# Designing a Minibinder for a Two-Component Transcriptional Regulator

The target was a two-component transcriptional regulator of the winged helix family from the Microgenomates group, possibly a single domain of it. Its site combined helices and loops, presenting leucine, alanine, valine and methionine side chains alongside polar and charged groups.

Target sequence: MYKILVAEDDKLLANAYKVKLAREGYDVLIAADGNEVISTIDNFVPDLIVLDLIMPKTDGFLVLEHLKKSDKWKNVPVLVSSNLSQSEDIVRATKLGADDYIVKSDLSMKVLGDKIKALLLKKGTPKP

Starting 63-residue binder: SRFARNIRVVRLYLNYLAELGVPDSDYDQTRAYVRREYTEAEQRVALPLIDAYLAEARRRRAQ

In silico complex, binder last:
Amino acid sequence: MYKILVAEDDKLLANAYKVKLAREGYDVLIAADGNEVISTIDNFVPDLIVLDLIMPKTDGFLVLEHLKKSDKWKNVPVLVSSNLSQSEDIVRATKLGADDYIVKSDLSMKVLGDKIKALLLKKGTPKP
Amino acid sequence: SRFARNIRVVRLYLNYLAELGVPDSDYDQTRAYVRREYTEAEQRVALPLIDAYLAEARRRRAQ
Repeated sequence: MYKILVAEDDKLLANAYKVKLAREGYDVLIAADGNEVISTIDNFVPDLIVLDLIMPKTDGFLVLEHLKKSDKWKNVPVLVSSNLSQSEDIVRATKLGADDYIVKSDLSMKVLGDKIKALLLKKGTPKP
Repeated sequence: SRFARNIRVVRLYLNYLAELGVPDSDYDQTRAYVRREYTEAEQRVALPLIDAYLAEARRRRAQ
């Protein structure tokens, strides 16, 4: 069973992600800010991370950078799901190591599910 | 602004609920959340929007 860590501070959107991904057979943990990502990642050990770049008290670009500089986490796919739609934000996330990027206004639950499935297939099964 | 953000968020969430084909109770829970957490100005926009999505969901099930 693949484990998905979702970093999203909005409780409505977090619930939508959890409902969709749980129905597809994923084990889902919600982190409401970057501190929760960092504090829970070692125990949860996700196979994929969905990351919102804008969260309270956290610069999501810094979280992305931290994950991708970590020998332990750098190979875990990160799907950025954010309201930031400027090309420079997308380029910056890609340069920091984001594996895919989706603008929330363009997001459907089918597209979200398809992108997660594709990233997991591309990276293989990271479980030991 | 908070107002613009909250209206955008609830619309996005309602689009997700519609795509998932959720039961009426999920729309009722969304209404309860909005009544509890949103300002009166936000509720004036969000509550009719929730009701419109619920009506469309019921129409689709009747087809």

All structures and outcomes described here came from computation rather than measurement.

## Design 1

The substitutions p.Leu12Arg/p.Tyr16His altered the binder's first helix, where Leu12 had touched target Leu13 and Lys104, and Tyr16 target Ala16, Leu107 and Met109. In the prediction, the pair seemed to hurt binding. No reliable complex emerged, perhaps because polar side chains suited this hydrophobic patch poorly. The starting design was retained.

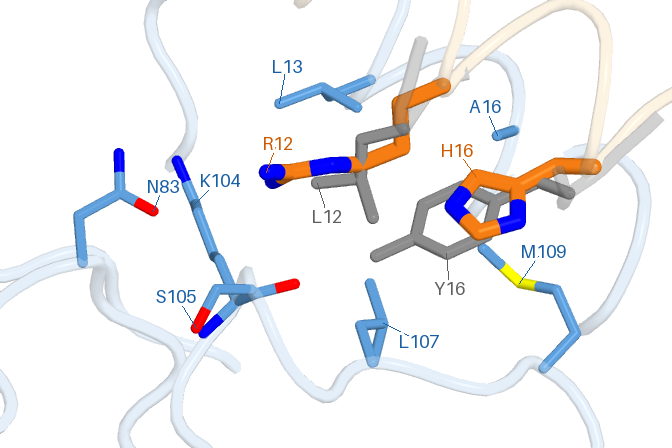
Substitutions p.Leu12Arg/p.Tyr16His near target Leu13 and Leu107, with old side chains gray, new ones orange and target residues blue. Dashes in these pictures mark polar contacts in a single prediction; the text goes by what most predictions agree on, which may be fewer bonds.

## Design 2

Here p.Val9Thr/p.Asn15Lys was examined. In the first helix, binder Val9 had contacted target Asp10, Leu12 and Leu13, while binder Asn15 had no lasting partner. Predicted binding was greatly enhanced, making this the best design so far. Thr9 still met target Asp10 and Leu13, and Lys15 hydrogen-bonded to the backbone of target Leu107. That bond, or a more polar neighbor for the aspartate, may have helped.

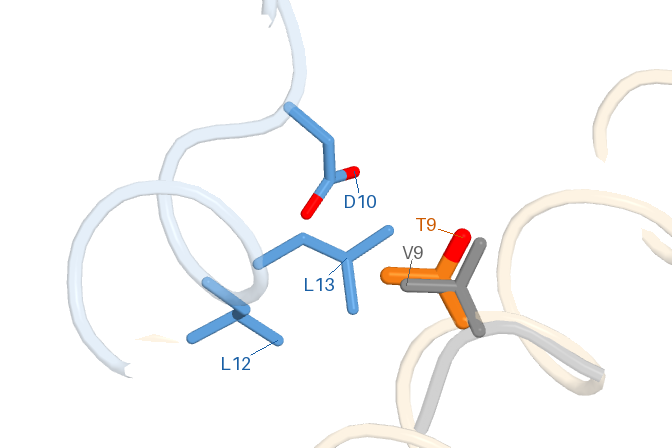
Substitution p.Val9Thr beside target Asp10, Leu12 and Leu13.

## Design 3

Before p.Leu12Ser/p.Leu20Phe, binder Leu12 lay against target Leu13. Binder Leu20, further along the helix, touched target Val19, Lys20 and Met109, its backbone hydrogen-bonding to Arg23. With both substitutions present, modelled binding appeared greatly diminished, and placement was uncertain. Serine may have left a gap, or phenylalanine caused crowding.

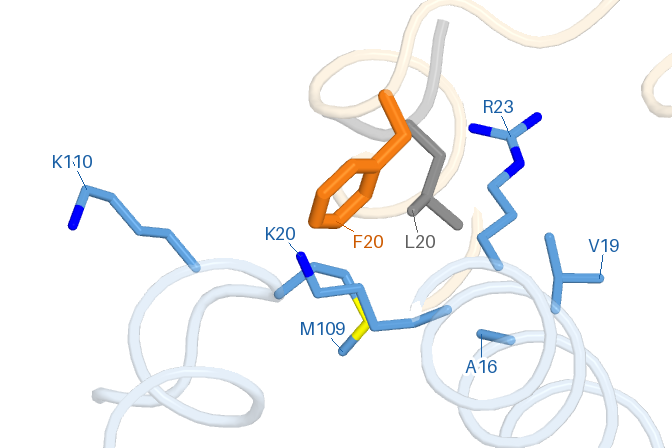
Substitution p.Leu20Phe, overlaid on the earlier pose, near target Val19, Lys20 and Met109.

## Design 4

The pair p.Leu12Asn/p.Tyr13Trp replaced the leucine touching target Leu13 and a tyrosine that covered target Leu12, Leu13 and Ala16 while hydrogen-bonding to Asn15. It seemed to hurt predicted binding badly. No dependable structure distinguished the effect of added polarity from that of added bulk.

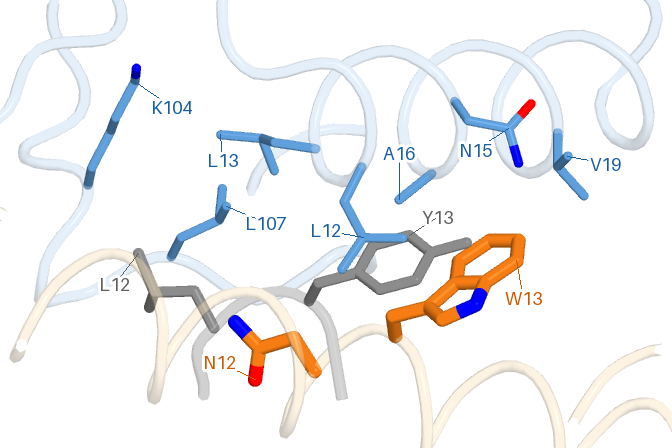
Substitutions p.Leu12Asn/p.Tyr13Trp near target Leu13, Asn15 and Ala16.

## Design 5

Next, p.Tyr16Leu was examined, replacing a ring that rested on target Leu13, Ala16, Leu107 and Met109. Computed binding was enhanced, and the substitution was carried forward. Leu16 contacted target Ala16, Leu107, Ser108 and Met109, while binder Leu12 gained target Leu107 and binder Arg8 reached target Asn83. The smaller hydrophobic side chain probably let the helix settle against the target's loop.

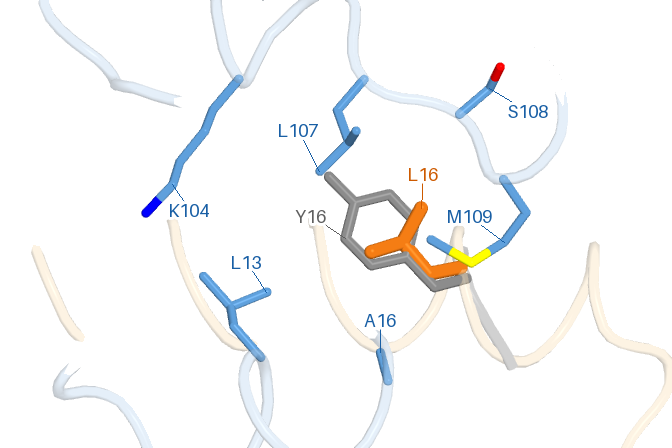
Substitution p.Tyr16Leu among target Ala16, Leu107, Ser108 and Met109.

## Design 6

The substitution p.Tyr13Gln removed the ring lying over target Leu12, Leu13 and Ala16. In its presence, predicted binding appeared sharply diminished, with no trustworthy arrangement of the chains. Glutamine could form hydrogen bonds but presumably could not replace the aromatic surface.

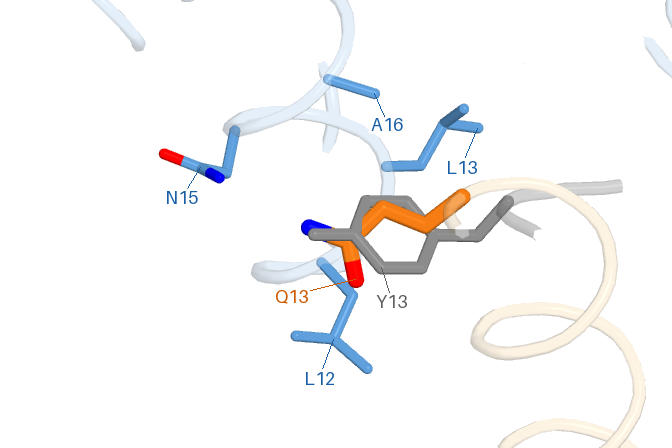
Substitution p.Tyr13Gln beside target Leu12, Leu13, Asn15 and Ala16.

## Design 7

In p.Leu12Arg/p.Tyr13Phe, the binder exchanged a leucine contacting target Leu13, Lys104 and Leu107 and the tyrosine bonded to target Asn15. This seemed to hurt modelled binding severely, leaving the complex unresolved. A positive charge near the lysine, the missing hydroxyl, or both could have been responsible.

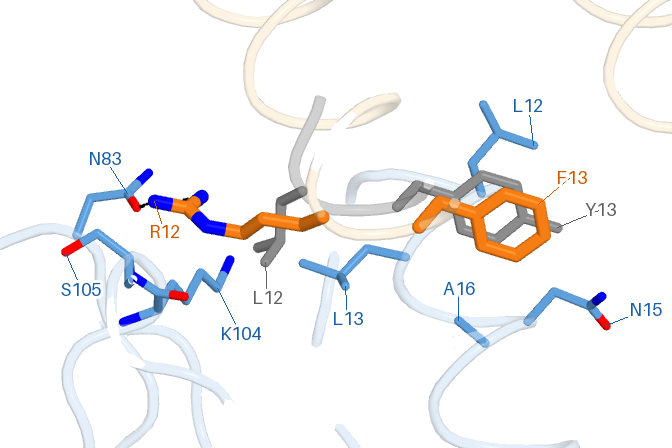
Substitutions p.Leu12Arg/p.Tyr13Phe near target Leu13, Asn15 and Lys104.

## Design 8

Here p.Tyr13Leu/p.Tyr33Arg was examined. Binder Tyr13 had engaged target Leu12, Leu13, Asn15 and Ala16, and Tyr33, in the second helix, target Lys11 and Leu12. Expected binding was greatly diminished. The new leucine reached only the two target leucines, and several contacts elsewhere disappeared. Arg33 formed a salt bridge with target Asp10, apparently without compensating.

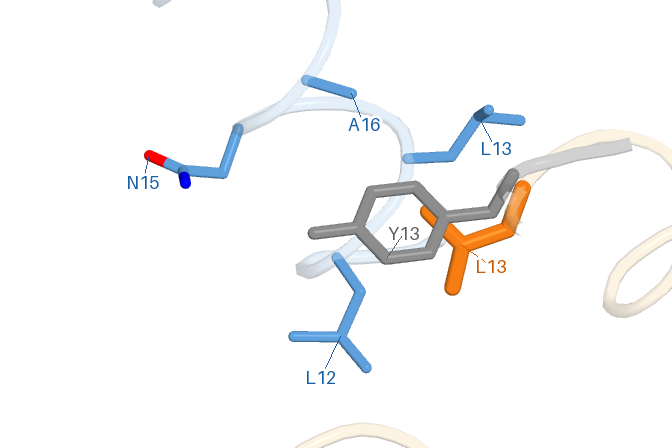
Substitution p.Tyr13Leu beside target Leu12, Leu13, Asn15 and Ala16.

## Design 9

The substitution p.Tyr13Gly removed the whole side chain that met target Leu12, Leu13, Asn15 and Ala16. With glycine present, predicted binding appeared far weaker. Gly13 only grazed the two leucines. Binder Leu17 and Leu20 now reached target Ala16, and Thr30 target Leu12, but these contacts seemed poor replacements for the tyrosine.

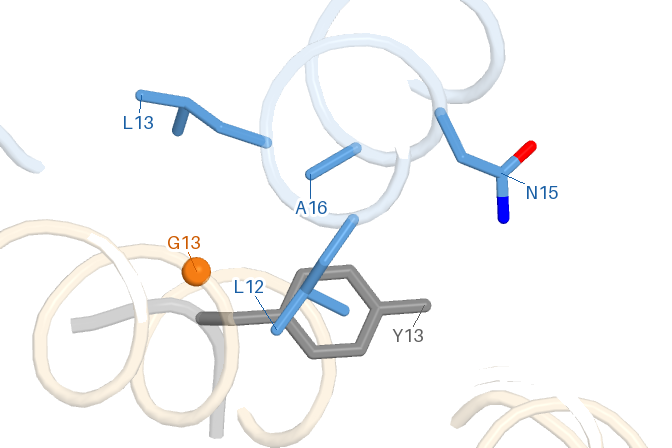
Substitution p.Tyr13Gly near target Leu12, Leu13, Asn15 and Ala16.

## Design 10

The substitution p.Glu19Gln neutralized a first-helix glutamate that touched target Ser108 and Met109 and hydrogen-bonded to the latter's backbone. It seemed to hurt computed binding. Gln19 kept these interactions, although binder Arg8 lost target Asn83. The contacts explained little; possibly the charged carboxylate accepted the hydrogen bond better.

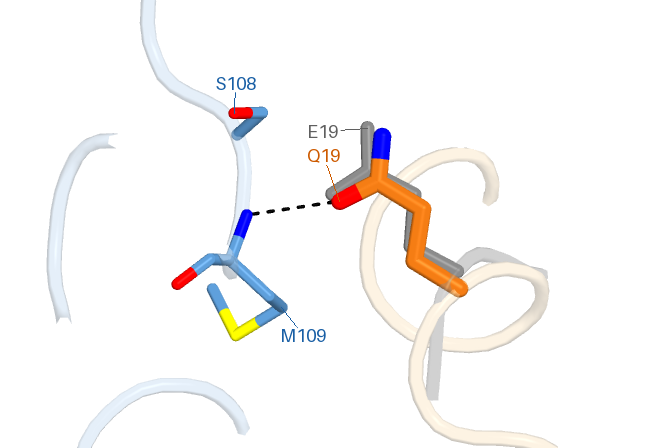
Substitution p.Glu19Gln beside target Ser108 and Met109.

## Design 11

The pair p.Asp26Phe/p.Arg31Ala was examined at second-helix positions lacking persistent target contacts. Predicted binding was enhanced, and this became the best design so far. Phe26 rested against target Val19, while Ala31 remained unengaged. Extending the hydrophobic interface was a plausible explanation, though neither substitution was tested alone.

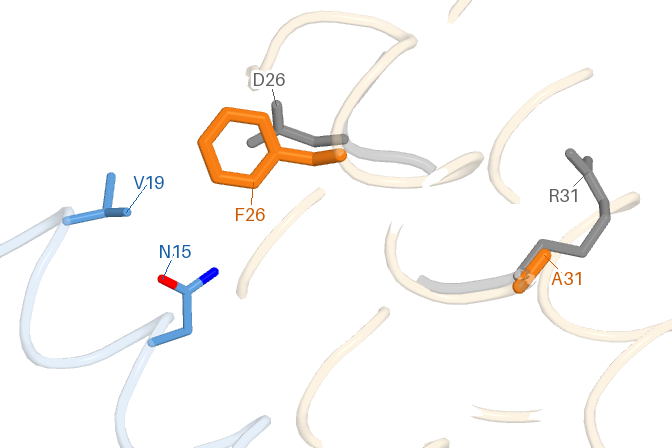
Substitutions p.Asp26Phe/p.Arg31Ala with target Asn15 and Val19.

## Design 12

Both residues replaced in p.Leu20Trp/p.Phe26Val had touched target Val19, and the leucine also met target Lys20, Arg23 and Met109. With this pair, modelled binding appeared greatly diminished, and no convincing complex resulted. Tryptophan may have been too large, or valine too short.

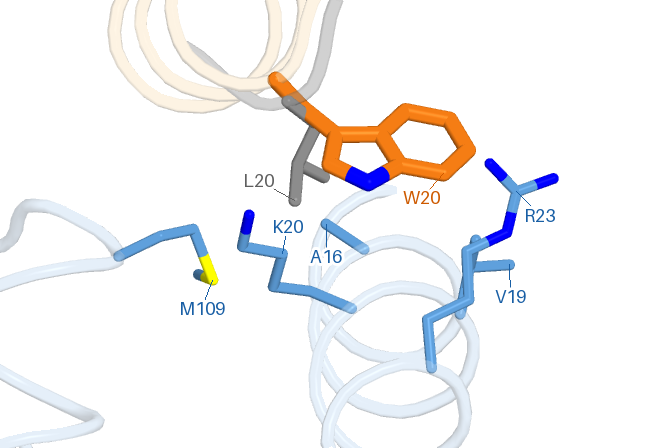
Substitution p.Leu20Trp near target Val19, Lys20, Arg23 and Met109.

## Design 13

The reversions p.Thr9Val/p.Leu16Tyr replaced the threonine on target Asp10 and Leu13 and the leucine on target Ala16 and Leu107 through Met109. They seemed to hurt predicted binding. Val9 regained target Leu12, and Tyr16 traded target Ser108 for Leu13. However, binder Leu12 and Tyr13 both lost target Leu13, and the former also lost Leu107, suggesting that the restored ring might have displaced its neighbors.

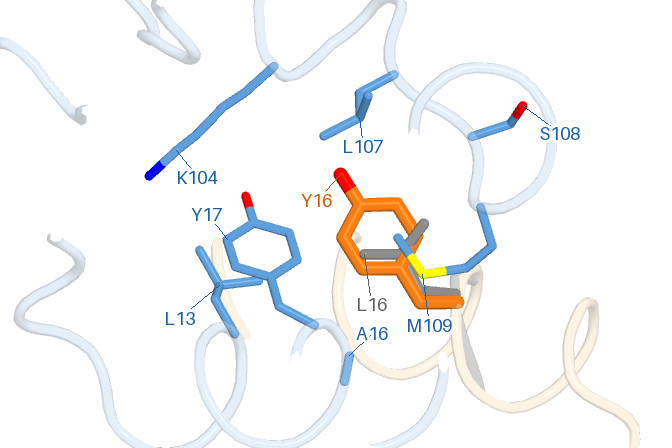
Substitution p.Leu16Tyr among target Leu13, Ala16, Leu107 and Met109.

## Design 14

Here p.Leu12Arg/p.Leu16His was examined, replacing two leucines that together covered target Leu13, Ala16, Lys104 and Leu107 through Met109. Computed binding was greatly diminished, and the binder could not be placed reliably. As in design 1, polar groups probably suited this patch poorly.

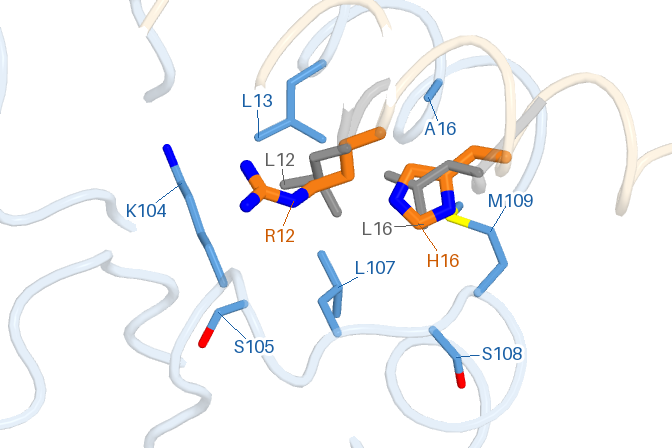
Substitutions p.Leu12Arg/p.Leu16His near target Leu13, Lys104 and Leu107.

## Design 15

Before p.Arg8Ala/p.Tyr13Phe, binder Arg8 merely brushed target Asn83, while Tyr13 hydrogen-bonded to target Asn15. With both changed, predicted binding appeared much weaker. Phe13 preserved the ring's packing without the bond, Ala8 had no stable partner, and binder Thr9 lost target Asp10. The hydroxyl may have mattered, but its removal was not isolated.

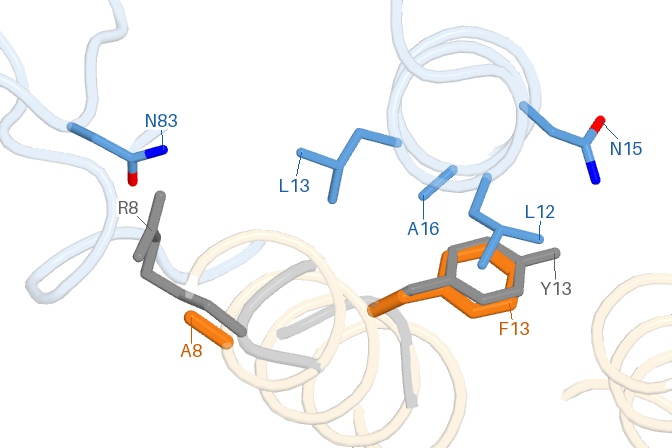
Substitutions p.Arg8Ala/p.Tyr13Phe with target Asn15, Ala16 and Asn83.

## Design 16

The pair p.Leu16Val/p.Glu19Tyr replaced two residues contacting target Ser108 and Met109. It seemed to hurt modelled binding greatly and gave no credible docking. Valine's shorter reach and lower helix propensity, or loss of the glutamate's hydrogen bond, could have contributed.

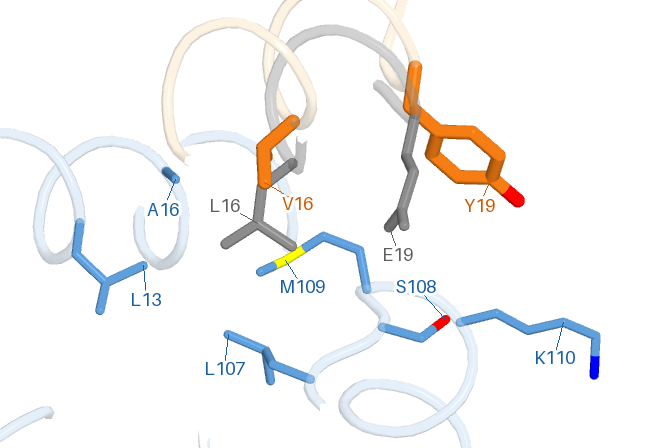
Substitutions p.Leu16Val/p.Glu19Tyr near target Leu107, Ser108 and Met109.

## Design 17

The single substitution p.Leu12Gly was examined, removing the side chain against target Leu13, Lys104 and Leu107. Expected binding was severely diminished, and the binder's position was uncertain. Glycine probably left a cavity and may also have loosened the helix.

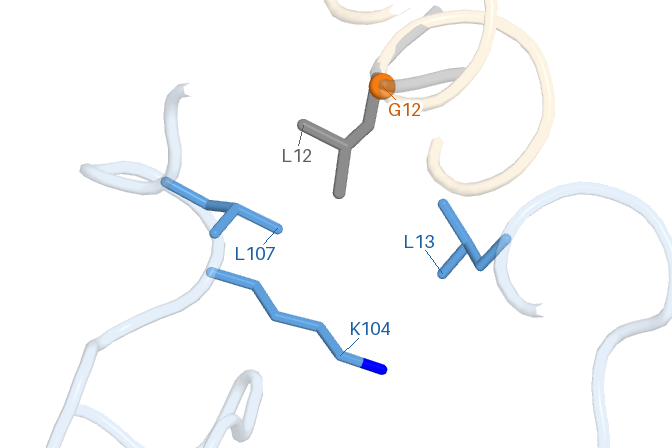
Substitution p.Leu12Gly, overlaid on the earlier pose, near target Leu13, Lys104 and Leu107.

## Design 18

The pair p.Tyr13Met/p.Phe26Asn removed one ring engaging target Leu12, Leu13, Asn15 and Ala16 and another touching target Val19. In its presence, predicted binding appeared greatly diminished. Without a reliable structure, lost packing and hydrogen bonding remained tentative explanations.

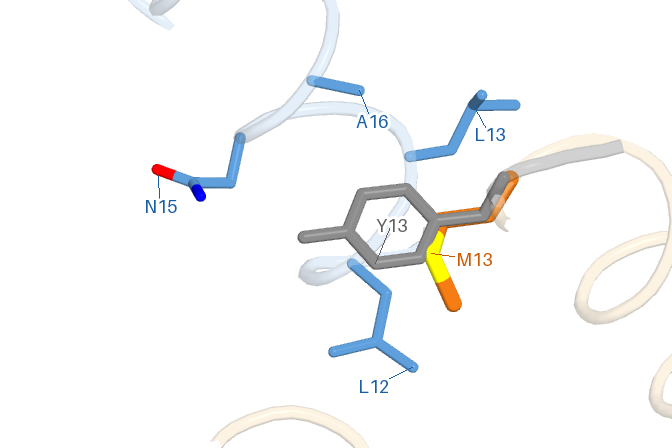
Substitution p.Tyr13Met beside target Leu12, Leu13, Asn15 and Ala16.

## The Final Design

Design 11 was the best overall, carrying p.Val9Thr/p.Asn15Lys/p.Tyr16Leu/p.Asp26Phe/p.Arg31Ala. Its interface was confidently modelled, and its predicted binding far surpassed that of the start.

Final sequence: SRFARNIRTVRLYLKLLAELGVPDSFYDQTAAYVRREYTEAEQRVALPLIDAYLAEARRRRAQ

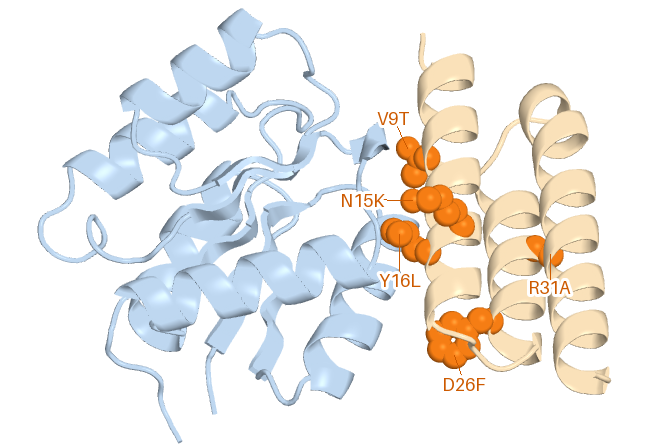
The final complex, with the target pale blue, the binder pale orange and side chains differing from the start as orange spheres.

## What the Predictions Favored

The predictions favored a first helix presenting leucines at binder positions 12, 16 and 20 to the hydrophobic surface formed by target Leu13, Ala16, Val19, Leu107 and Met109. At binder position 13 they favored tyrosine, which combined ring packing with a hydrogen bond to target Asn15. Every design replacing it fared far worse.

Around this core, glutamate was preferred to glutamine at binder position 19, facing the backbone of target Met109. Binder Thr9 and Lys15 were favored as a pair, as were Phe26 and Ala31. Binder Tyr33 covered target Lys11 and Leu12, and Arg5, never varied, formed a salt bridge with target Asp9.

The predictions argued against glycine or polar residues at binder position 12, against tyrosine, histidine or valine at 16, and against large aromatics at 20. Among these, only glycine at 12 and tyrosine at 16 were compared singly, so the other cautions rested on paired substitutions.